# Side-chain changes in a minibinder against Mediator subunit 11

A methionine, sulfur-bearing and flexible, sits on a helix of the target among the residues that face the binder. The target is Mediator of RNA polymerase II transcription subunit 11 from Phlebobranchia, or possibly one domain of it, and the binder is a helical protein of 69 residues. All structures and outcomes described here are model predictions, not experimental results.

Target sequence: MTTPVQVESVEIRVKKLEDIEKKIVSAIHSAGLTMQELSKDKPTDRNLDKHTSTFLQNLDEAETELATQINYLTQVATNHQHEGSCYSARKRAQLFHEAIAQISTQVNEMVSTCSTKPNT

Starting design: MKEEEIEELLEIAEKLIEKSDEETKEILEELKDLLEKIIKSGSATLKQYIGIAKIANVFIKGYFEESNS

Predicted structure:
Amino acid sequence: MTTPVQVESVEIRVKKLEDIEKKIVSAIHSAGLTMQELSKDKPTDRNLDKHTSTFLQNLDEAETELATQINYLTQVATNHQHEGSCYSARKRAQLFHEAIAQISTQVNEMVSTCSTKPNT
Amino acid sequence: MKEEEIEELLEIAEKLIEKSDEETKEILEELKDLLEKIIKSGSATLKQYIGIAKIANVFIKGYFEESNS
Repeated sequence: MTTPVQVESVEIRVKKLEDIEKKIVSAIHSAGLTMQELSKDKPTDRNLDKHTSTFLQNLDEAETELATQINYLTQVATNHQHEGSCYSARKRAQLFHEAIAQISTQVNEMVSTCSTKPNT
Repeated sequence: MKEEEIEELLEIAEKLIEKSDEETKEILEELKDLLEKIIKSGSATLKQYIGIAKIANVFIKGYFEESNS
């Protein structure tokens, strides 16, 4: 039988958000390596491809995990009950989801510029 | 992230601004502003880290699309 979950779920969620932060920090580090390579007198395509691929992978992993945490917080708020005390958890989940959507939107806009005219 | 890593990224962004056209410079200046605020406050929130990653994504994707001619 499981113990009361609400207290442990908050602590576990904080830990998972810290892990997401670490992945975002890793993505930023890879972006820095990409930018450092671009600042060199003789940048190589191999290093650029390596660092951009690592950046995109870390960002995608962080985005996926953040979306998972937002969905979990939304489900917990719904299942637990619709009290005012759950408002801050839903708001945090909404804000994180909006951040993911904004990142995804910028990537999609750049891809659309390459393939077809943008939706303007 | 350690303050040293943020300072290194700021220095790289400044160097790239010197080499960049006006559109890219605006993107890098946004990144620079965010990094400077983090250095001044001594810490970064998750929202600020997401903001850095967002701006970096715009720069990297835009640079390769414009350079791939």

Each variant is made from, and compared with, the best design so far, called the baseline. All changes are in the binder.

## Phe59→Asn

Phe59, on the binder's third helix, rests against target Met35 and Leu38. The Asn59 form is predicted to perform worse than the baseline and is set aside. It has no reliable pose. A small polar amide is probably a poor substitute for an aromatic ring on this nonpolar patch.

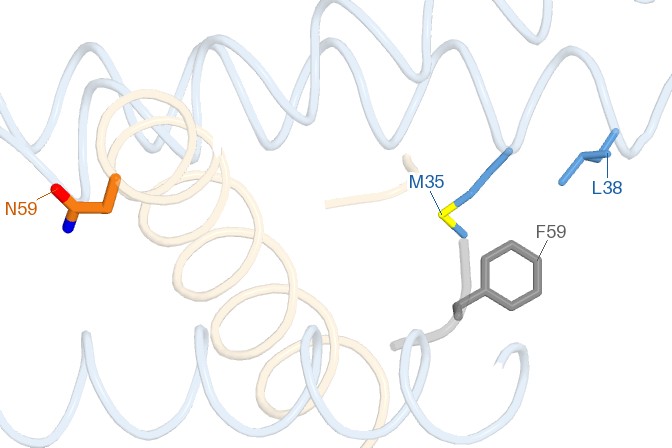
Phe59→Asn overlaid on the baseline pose near target Met35 and Leu38, with the old side chain gray, the new one orange and target residues blue. The close-ups each come from a single predicted structure, whose polar contacts are dashed; only those that persist from model to model count as bonds in the text.

## Ile60→Val

The binder's neighboring Ile60 contacts target Ala31, Thr34, Thr52 and Phe55. In the Val60 variant, the modelled interaction is weakened, and isoleucine stays. No dependable placement emerges; valine, a carbon shorter, may not reach far enough.

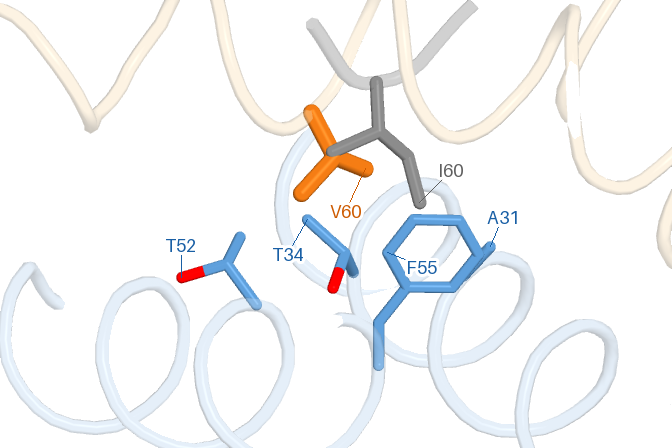
Ile60→Val with target Ala31, Thr34, Thr52 and Phe55.

## Glu5→Ile

Glu5, on the binder's first helix, makes no steady target contact. The result for computed binding is a gain, and Ile5 enters the baseline.

Isoleucine lies against target Val25 and His29, plausibly covering surface that suits a hydrocarbon better than a carboxylate. Nearby, binder Met1 leaves the target, while binder Lys2 meets target Val25 and forms a salt bridge with target Glu21.

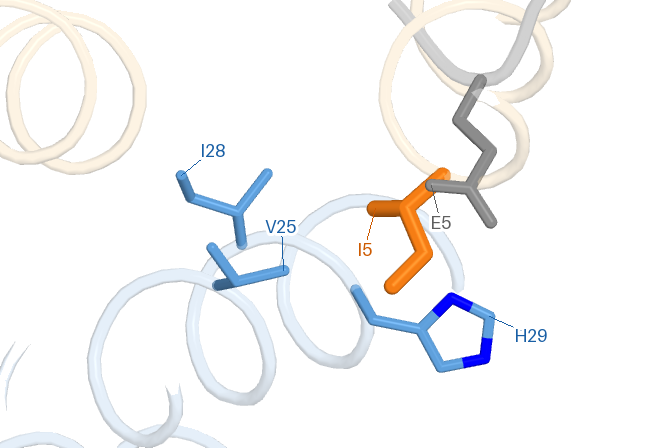
Glu5→Ile with target Val25, Ile28 and His29.

## Lys47→Glu

Lys47, on the binder's third helix, leans on target Phe96. Carrying Glu47, the binder is predicted to interact more strongly than the baseline, so the change is kept. Glutamate touches the same ring, and the contacts do not explain the gain. Reversing the charge may suit the nearby target Arg92.

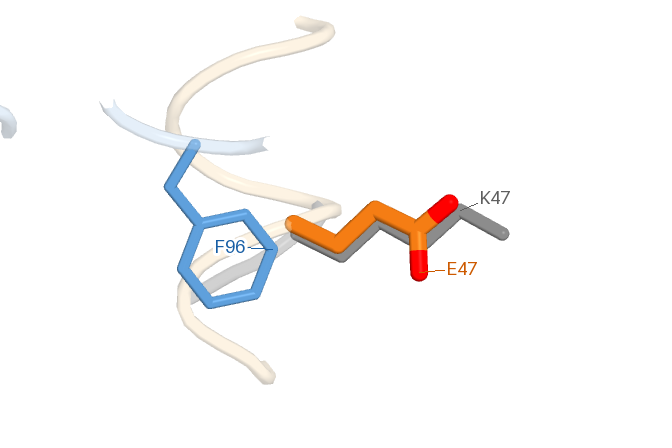
Lys47→Glu with target Phe96.

## Ala53→Met

Midway along the binder's third helix, Ala53 only grazes target Ile28, Phe55 and Ile103. Methionine weakens predicted affinity and is dropped.

It reaches target Ile24, Ile28, Leu59 and Ile103, but binder Ile50 loses target Ile100 and binder Asn57 loses target Phe55. The added bulk may wedge the helices apart.

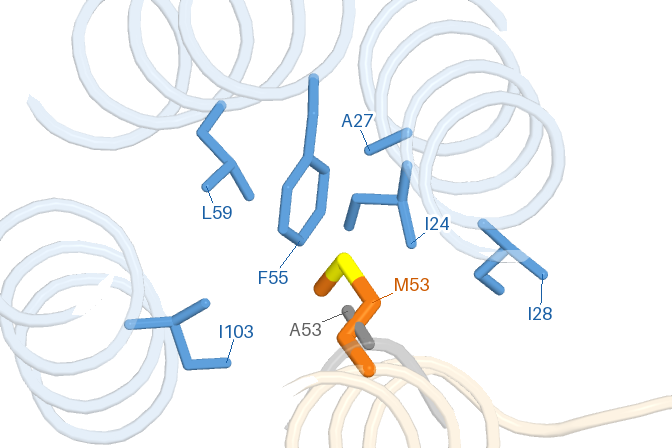
Ala53→Met with target Ile24, Ile28, Phe55, Leu59 and Ile103.

## Leu46→Met

In the baseline, binder Leu46 sits among target Ile20, Glu21, Ile24 and Phe96. The Met46 form performs better in the prediction and becomes the baseline.

Methionine contacts target Glu21, Ile24 and Phe96. Binder Glu47 now forms a salt bridge with target Arg92, although binder Tyr49 loses target Ile24. The flexible, unbranched chain may let this end of the helix settle more favorably.

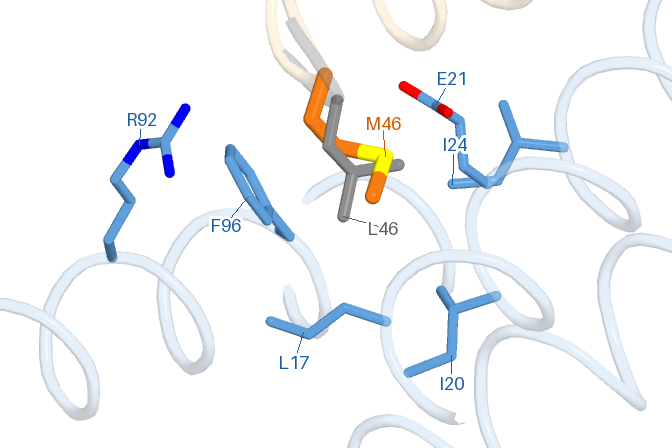
Leu46→Met with target Ile20, Glu21, Ile24, Arg92 and Phe96.

## Leu31→His

Leu31 reaches from the binder's second helix to target Met35. In the His31 variant, the computed interaction is greatly weakened, and leucine is retained. The binder finds no convincing pose. A polar ring may disturb both this nonpolar contact and the packing of the binder's own helices.

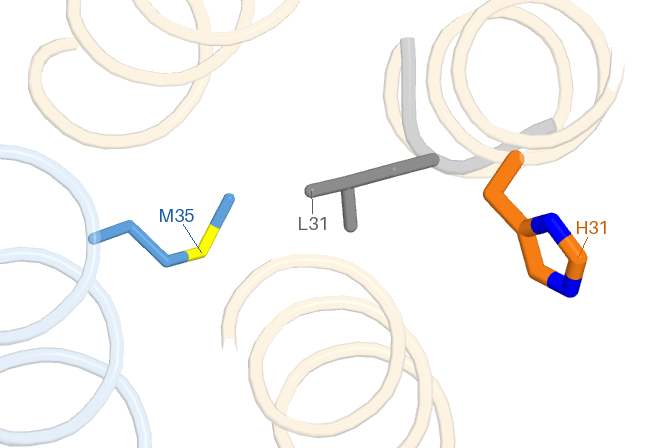
Leu31→His overlaid on the baseline pose beside target Met35.

## Glu8→Met + Met46→Ala + Glu47→Tyr

Binder Glu8 brushes target His29 and Leu33, Met46 contacts target Glu21, Ile24 and Phe96, and Glu47 touches target Phe96 and pairs with Arg92. Predicted binding shows a large loss, and the set is discarded.

No pose is trustworthy. Removing a long nonpolar chain and a salt bridge side by side could be responsible, but the changes cannot be judged separately.

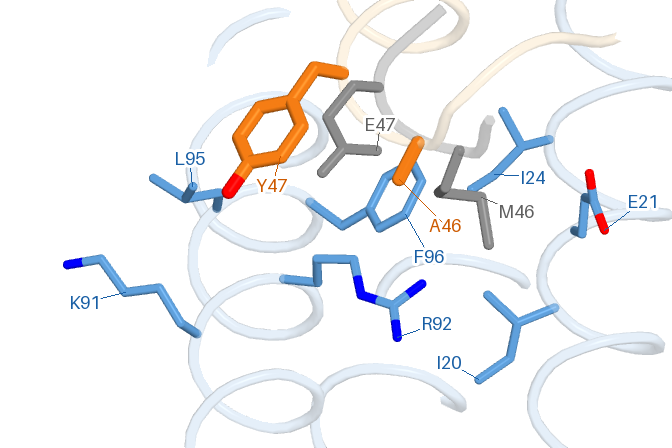
Met46→Ala + Glu47→Tyr with target Ile20, Glu21, Ile24, Arg92 and Phe96.

## Ile50→Gln

Binder Ile50 nestles against target Ile24, Phe96 and Ile100. With Gln50, the modelled interaction is far weaker than the baseline's, so isoleucine remains. The pose is uncertain, probably because this hydrophobic cluster offers an amide little to replace the water it would shed.

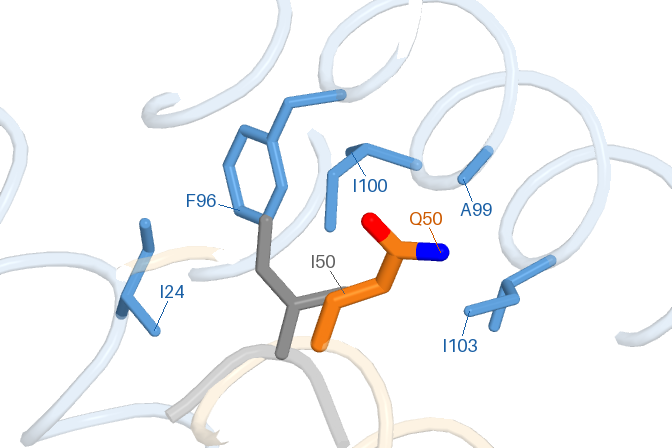
Ile50→Gln with target Ile24, Phe96 and Ile100.

## Leu31→Met + Glu47→Gln + Phe59→Gln

Binder Leu31 and Phe59 both touch target Met35, while Glu47 engages target Arg92 and Phe96. The combination sharply lowers predicted affinity and is not adopted.

Met31 and Gln59 still reach target Met35, and binder Ile60 gains target Phe55, but Gln47 lacks the salt bridge and scarcely meets target Phe96. The lost charge and the lost aromatic ring are both plausible causes.

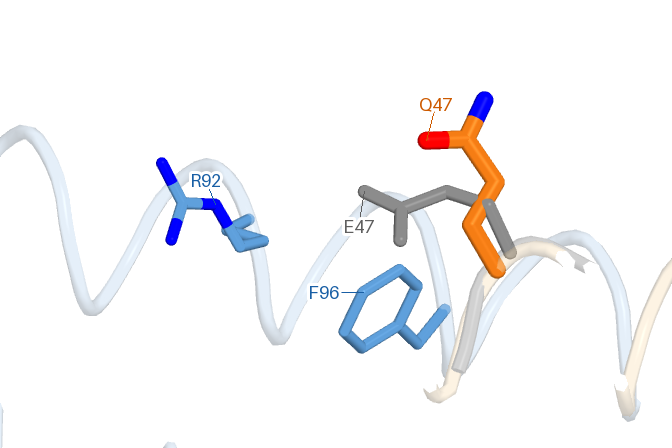
Glu47→Gln with target Arg92 and Phe96.

## Lys2→Arg

Binder Lys2 pairs with target Glu21 and lies against Val25. The Arg2 form is predicted to perform on a par with the baseline, which keeps lysine. Arginine preserves both interactions, suggesting that either long, positively charged side chain serves.

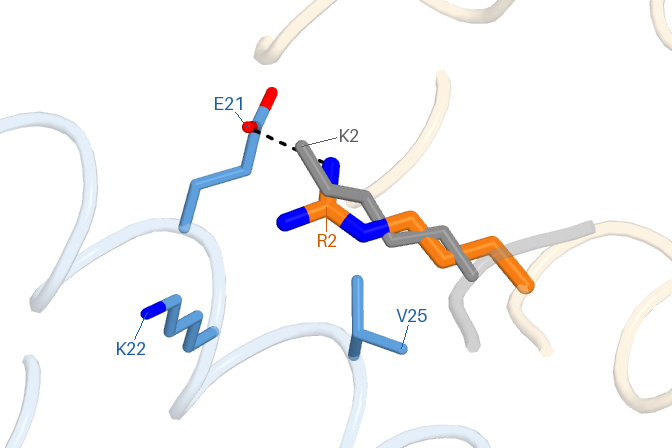
Lys2→Arg with target Glu21, Lys22 and Val25.

## Ala53→Pro

Binder Ala53 lies in glancing contact with target Ile28, Phe55 and Ile103. In the Pro53 variant, the predicted interaction is much weakened, and alanine stays.

Proline meets target Ile28 and Phe55, while binder Tyr49 loses target Ile28. Lacking a backbone amide hydrogen, proline probably distorts the helix. Taken with the methionine result, this suggests a need for a small, helix-forming residue.

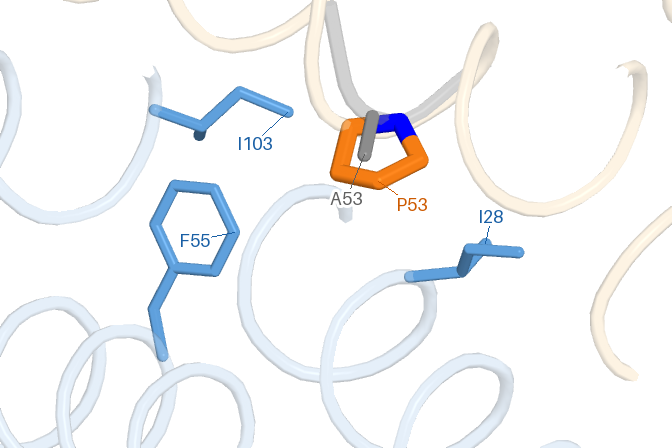
Ala53→Pro with target Ile28, Phe55 and Ile103.

## Lys2→Arg + Leu9→Pro + Tyr63→Phe

Binder Lys2 engages target Glu21 and Val25, Leu9 skims target Ile28 and Gly32, and Tyr63 rests on target Leu38. The computed result is a heavy loss of binding, and the baseline stands.

No credible pose is found. Since Arg2 alone is tolerated, suspicion falls on proline within the first helix, although an effect of the missing tyrosine hydroxyl is not excluded.

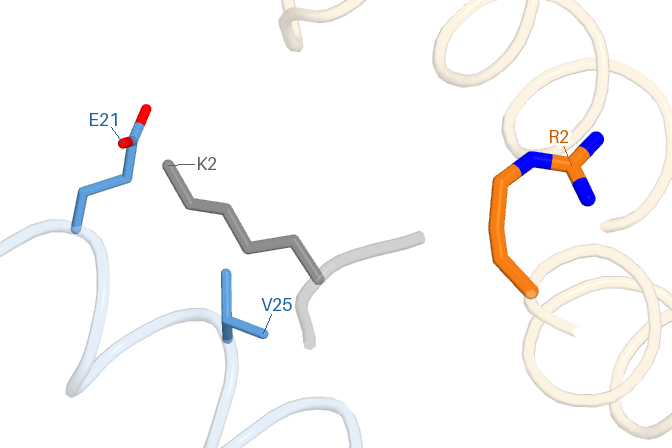
Lys2→Arg overlaid on the baseline pose near target Glu21 and Val25.

## Ile12→Val

Ile12, on the binder's first helix, covers target Gly32, Met35 and Gln36. Carrying Val12, the binder matches the baseline in predicted binding, and the change is not taken up. Valine gives up target Gly32, but binder Leu9 gains target Met35, which may compensate.

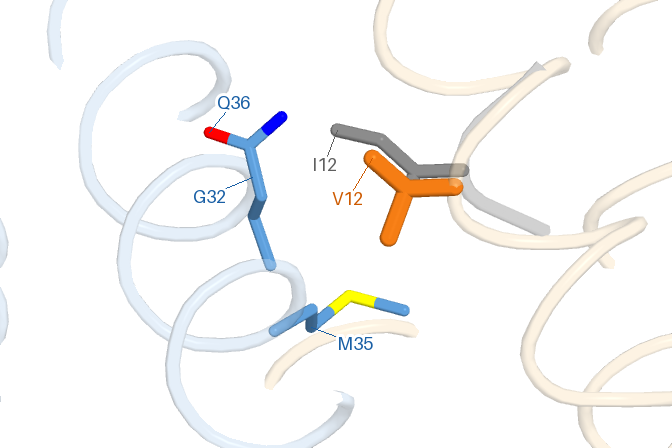
Ile12→Val with target Gly32, Met35 and Gln36.

## Ile5→Ala + Ile52→Lys + Ala56→Gly

Binder Ile5 contacts target Val25 and His29, Ile52 contacts target Ile28, and Ala56 lightly touches target Ala31 and Met35. Together, the changes severely weaken expected affinity and are abandoned.

The binder has no well-defined placement. Lost nonpolar surface, a charge beside target Ile28 and a helix-loosening glycine could each contribute.

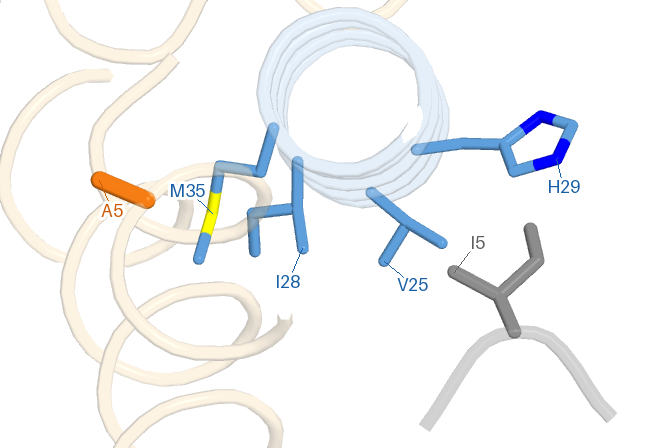
Ile5→Ala overlaid on the baseline pose near target Val25, Ile28 and His29.

## Lys54→Gln + Ala56→Gln + Ile60→Met

Binder Lys54 lies on target Ile103, Ala56 just reaches target Ala31 and Met35, and Ile60 contacts target Ala31, Thr34, Met35 and Met110. This form is predicted to outperform the baseline, and all three changes are carried forward.

Gln54 keeps target Ile103. Gln56 fits against target Ile28, Ala31 and Met35 and hydrogen-bonds to the backbone of Ile28. Met60 touches target Thr34, Phe55 and Met110. Binder Tyr49 and Asn57 lose target Ile28 and Phe55, respectively. Fuller packing and the hydrogen bond may outweigh those losses, but no single change can be credited.

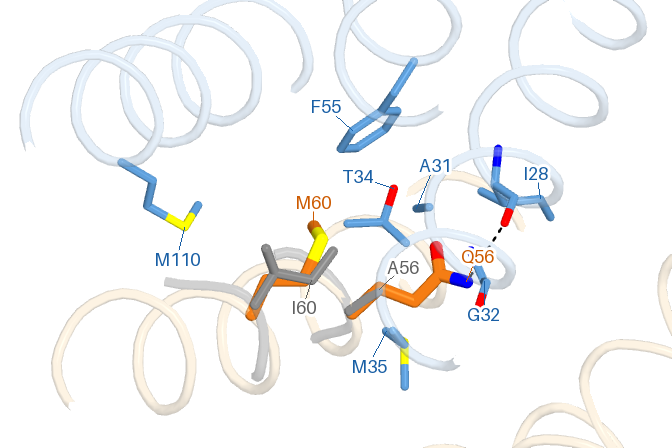
Ile60→Met + Ala56→Gln with target Ile28, Ala31, Thr34, Met35, Phe55 and Met110.

## Lys2→Leu

Binder Lys2 still bridges to target Glu21 and touches Val25. In the Leu2 variant, the modelled interaction is greatly weakened, so lysine is kept.

Leucine forms no salt bridge and hardly reaches target Val25, though binder Tyr49 gains target Ile24 and Ile28. Given that arginine is tolerated, positive charge on a long chain appears to be what matters.

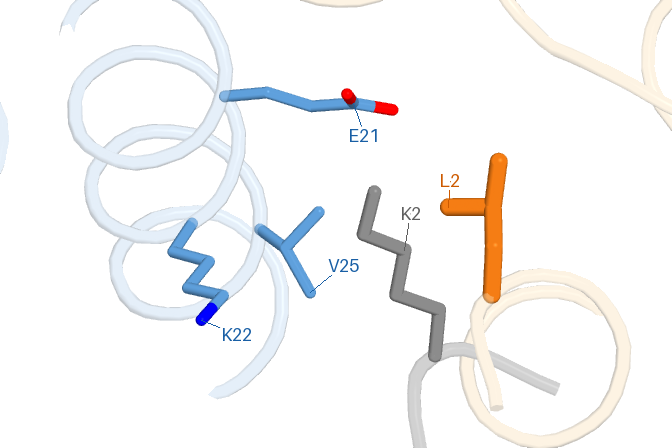
Lys2→Leu with target Glu21, Lys22 and Val25.

## Ile50→Val + Gln54→Lys + Asn57→Tyr

Binder Ile50 contacts target Phe96 and Ile100. Gln54 and Asn57 both touch target Ile103, and Asn57 hydrogen-bonds to target Gln106. Predicted binding shows a loss relative to the baseline, which is retained.

Val50 only skirts its hydrophobic cluster, and Lys54 keeps target Ile103. Tyr57 lies along target Gln106, Val107 and Met110 without the hydrogen bond, and binder Tyr49 regains target Ile28. Looser packing and the missing bond are likely costs, though neither is isolated.

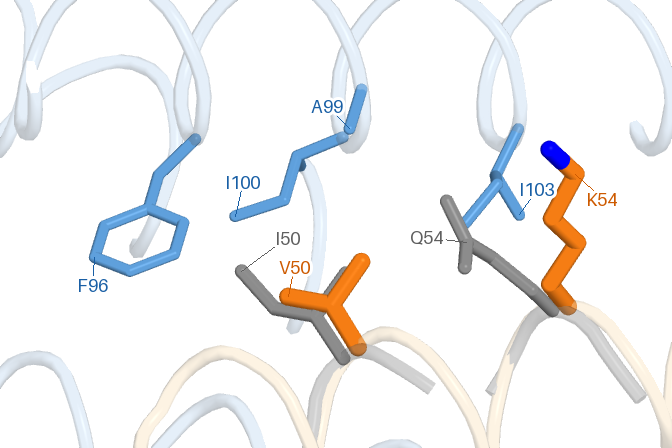
Ile50→Val + Gln54→Lys with target Phe96, Ala99, Ile100 and Ile103.

## The resulting design

The best design carries Glu5→Ile + Leu46→Met + Lys47→Glu + Lys54→Gln + Ala56→Gln + Ile60→Met. It is predicted to bind far better than the starting design, with a confidently modelled interface.

Final design: MKEEIIEELLEIAEKLIEKSDEETKEILEELKDLLEKIIKSGSATMEQYIGIAQIQNVFMKGYFEESNS

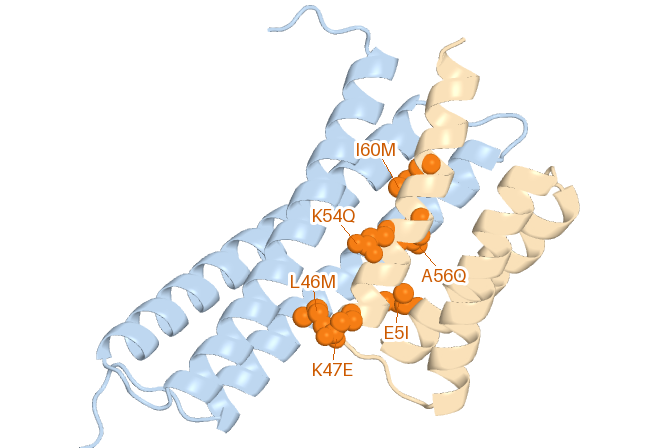
The final complex, with the target pale blue, the binder pale orange and side chains that differ from the start as orange spheres.

## What the target wants from a binder

The predictions favor nonpolar coverage by the binder's first and third helices. Binder Ile5 suits target Val25 and His29, Met46 and Ile50 suit the cluster around target Phe96, and Leu31 and Phe59 suit the surroundings of target Met35. Binder position 12 accepts isoleucine or valine, whereas position 60 fares worse when shortened to valine. Methionine there is favored as part of a set with Gln54 and Gln56.

Polar groups are favored where they have partners: lysine or arginine at binder position 2 for target Glu21, and glutamate at 47 for target Arg92. Binder Gln56 and Asn57 supply hydrogen bonds to the target's Ile28 backbone and Gln106, though their separate value is untested.

The predictions argue against the polar replacements tried at binder positions 31, 50 and 59, against removing the charge at 2, against bulk at 53, and against proline within the contacting helices.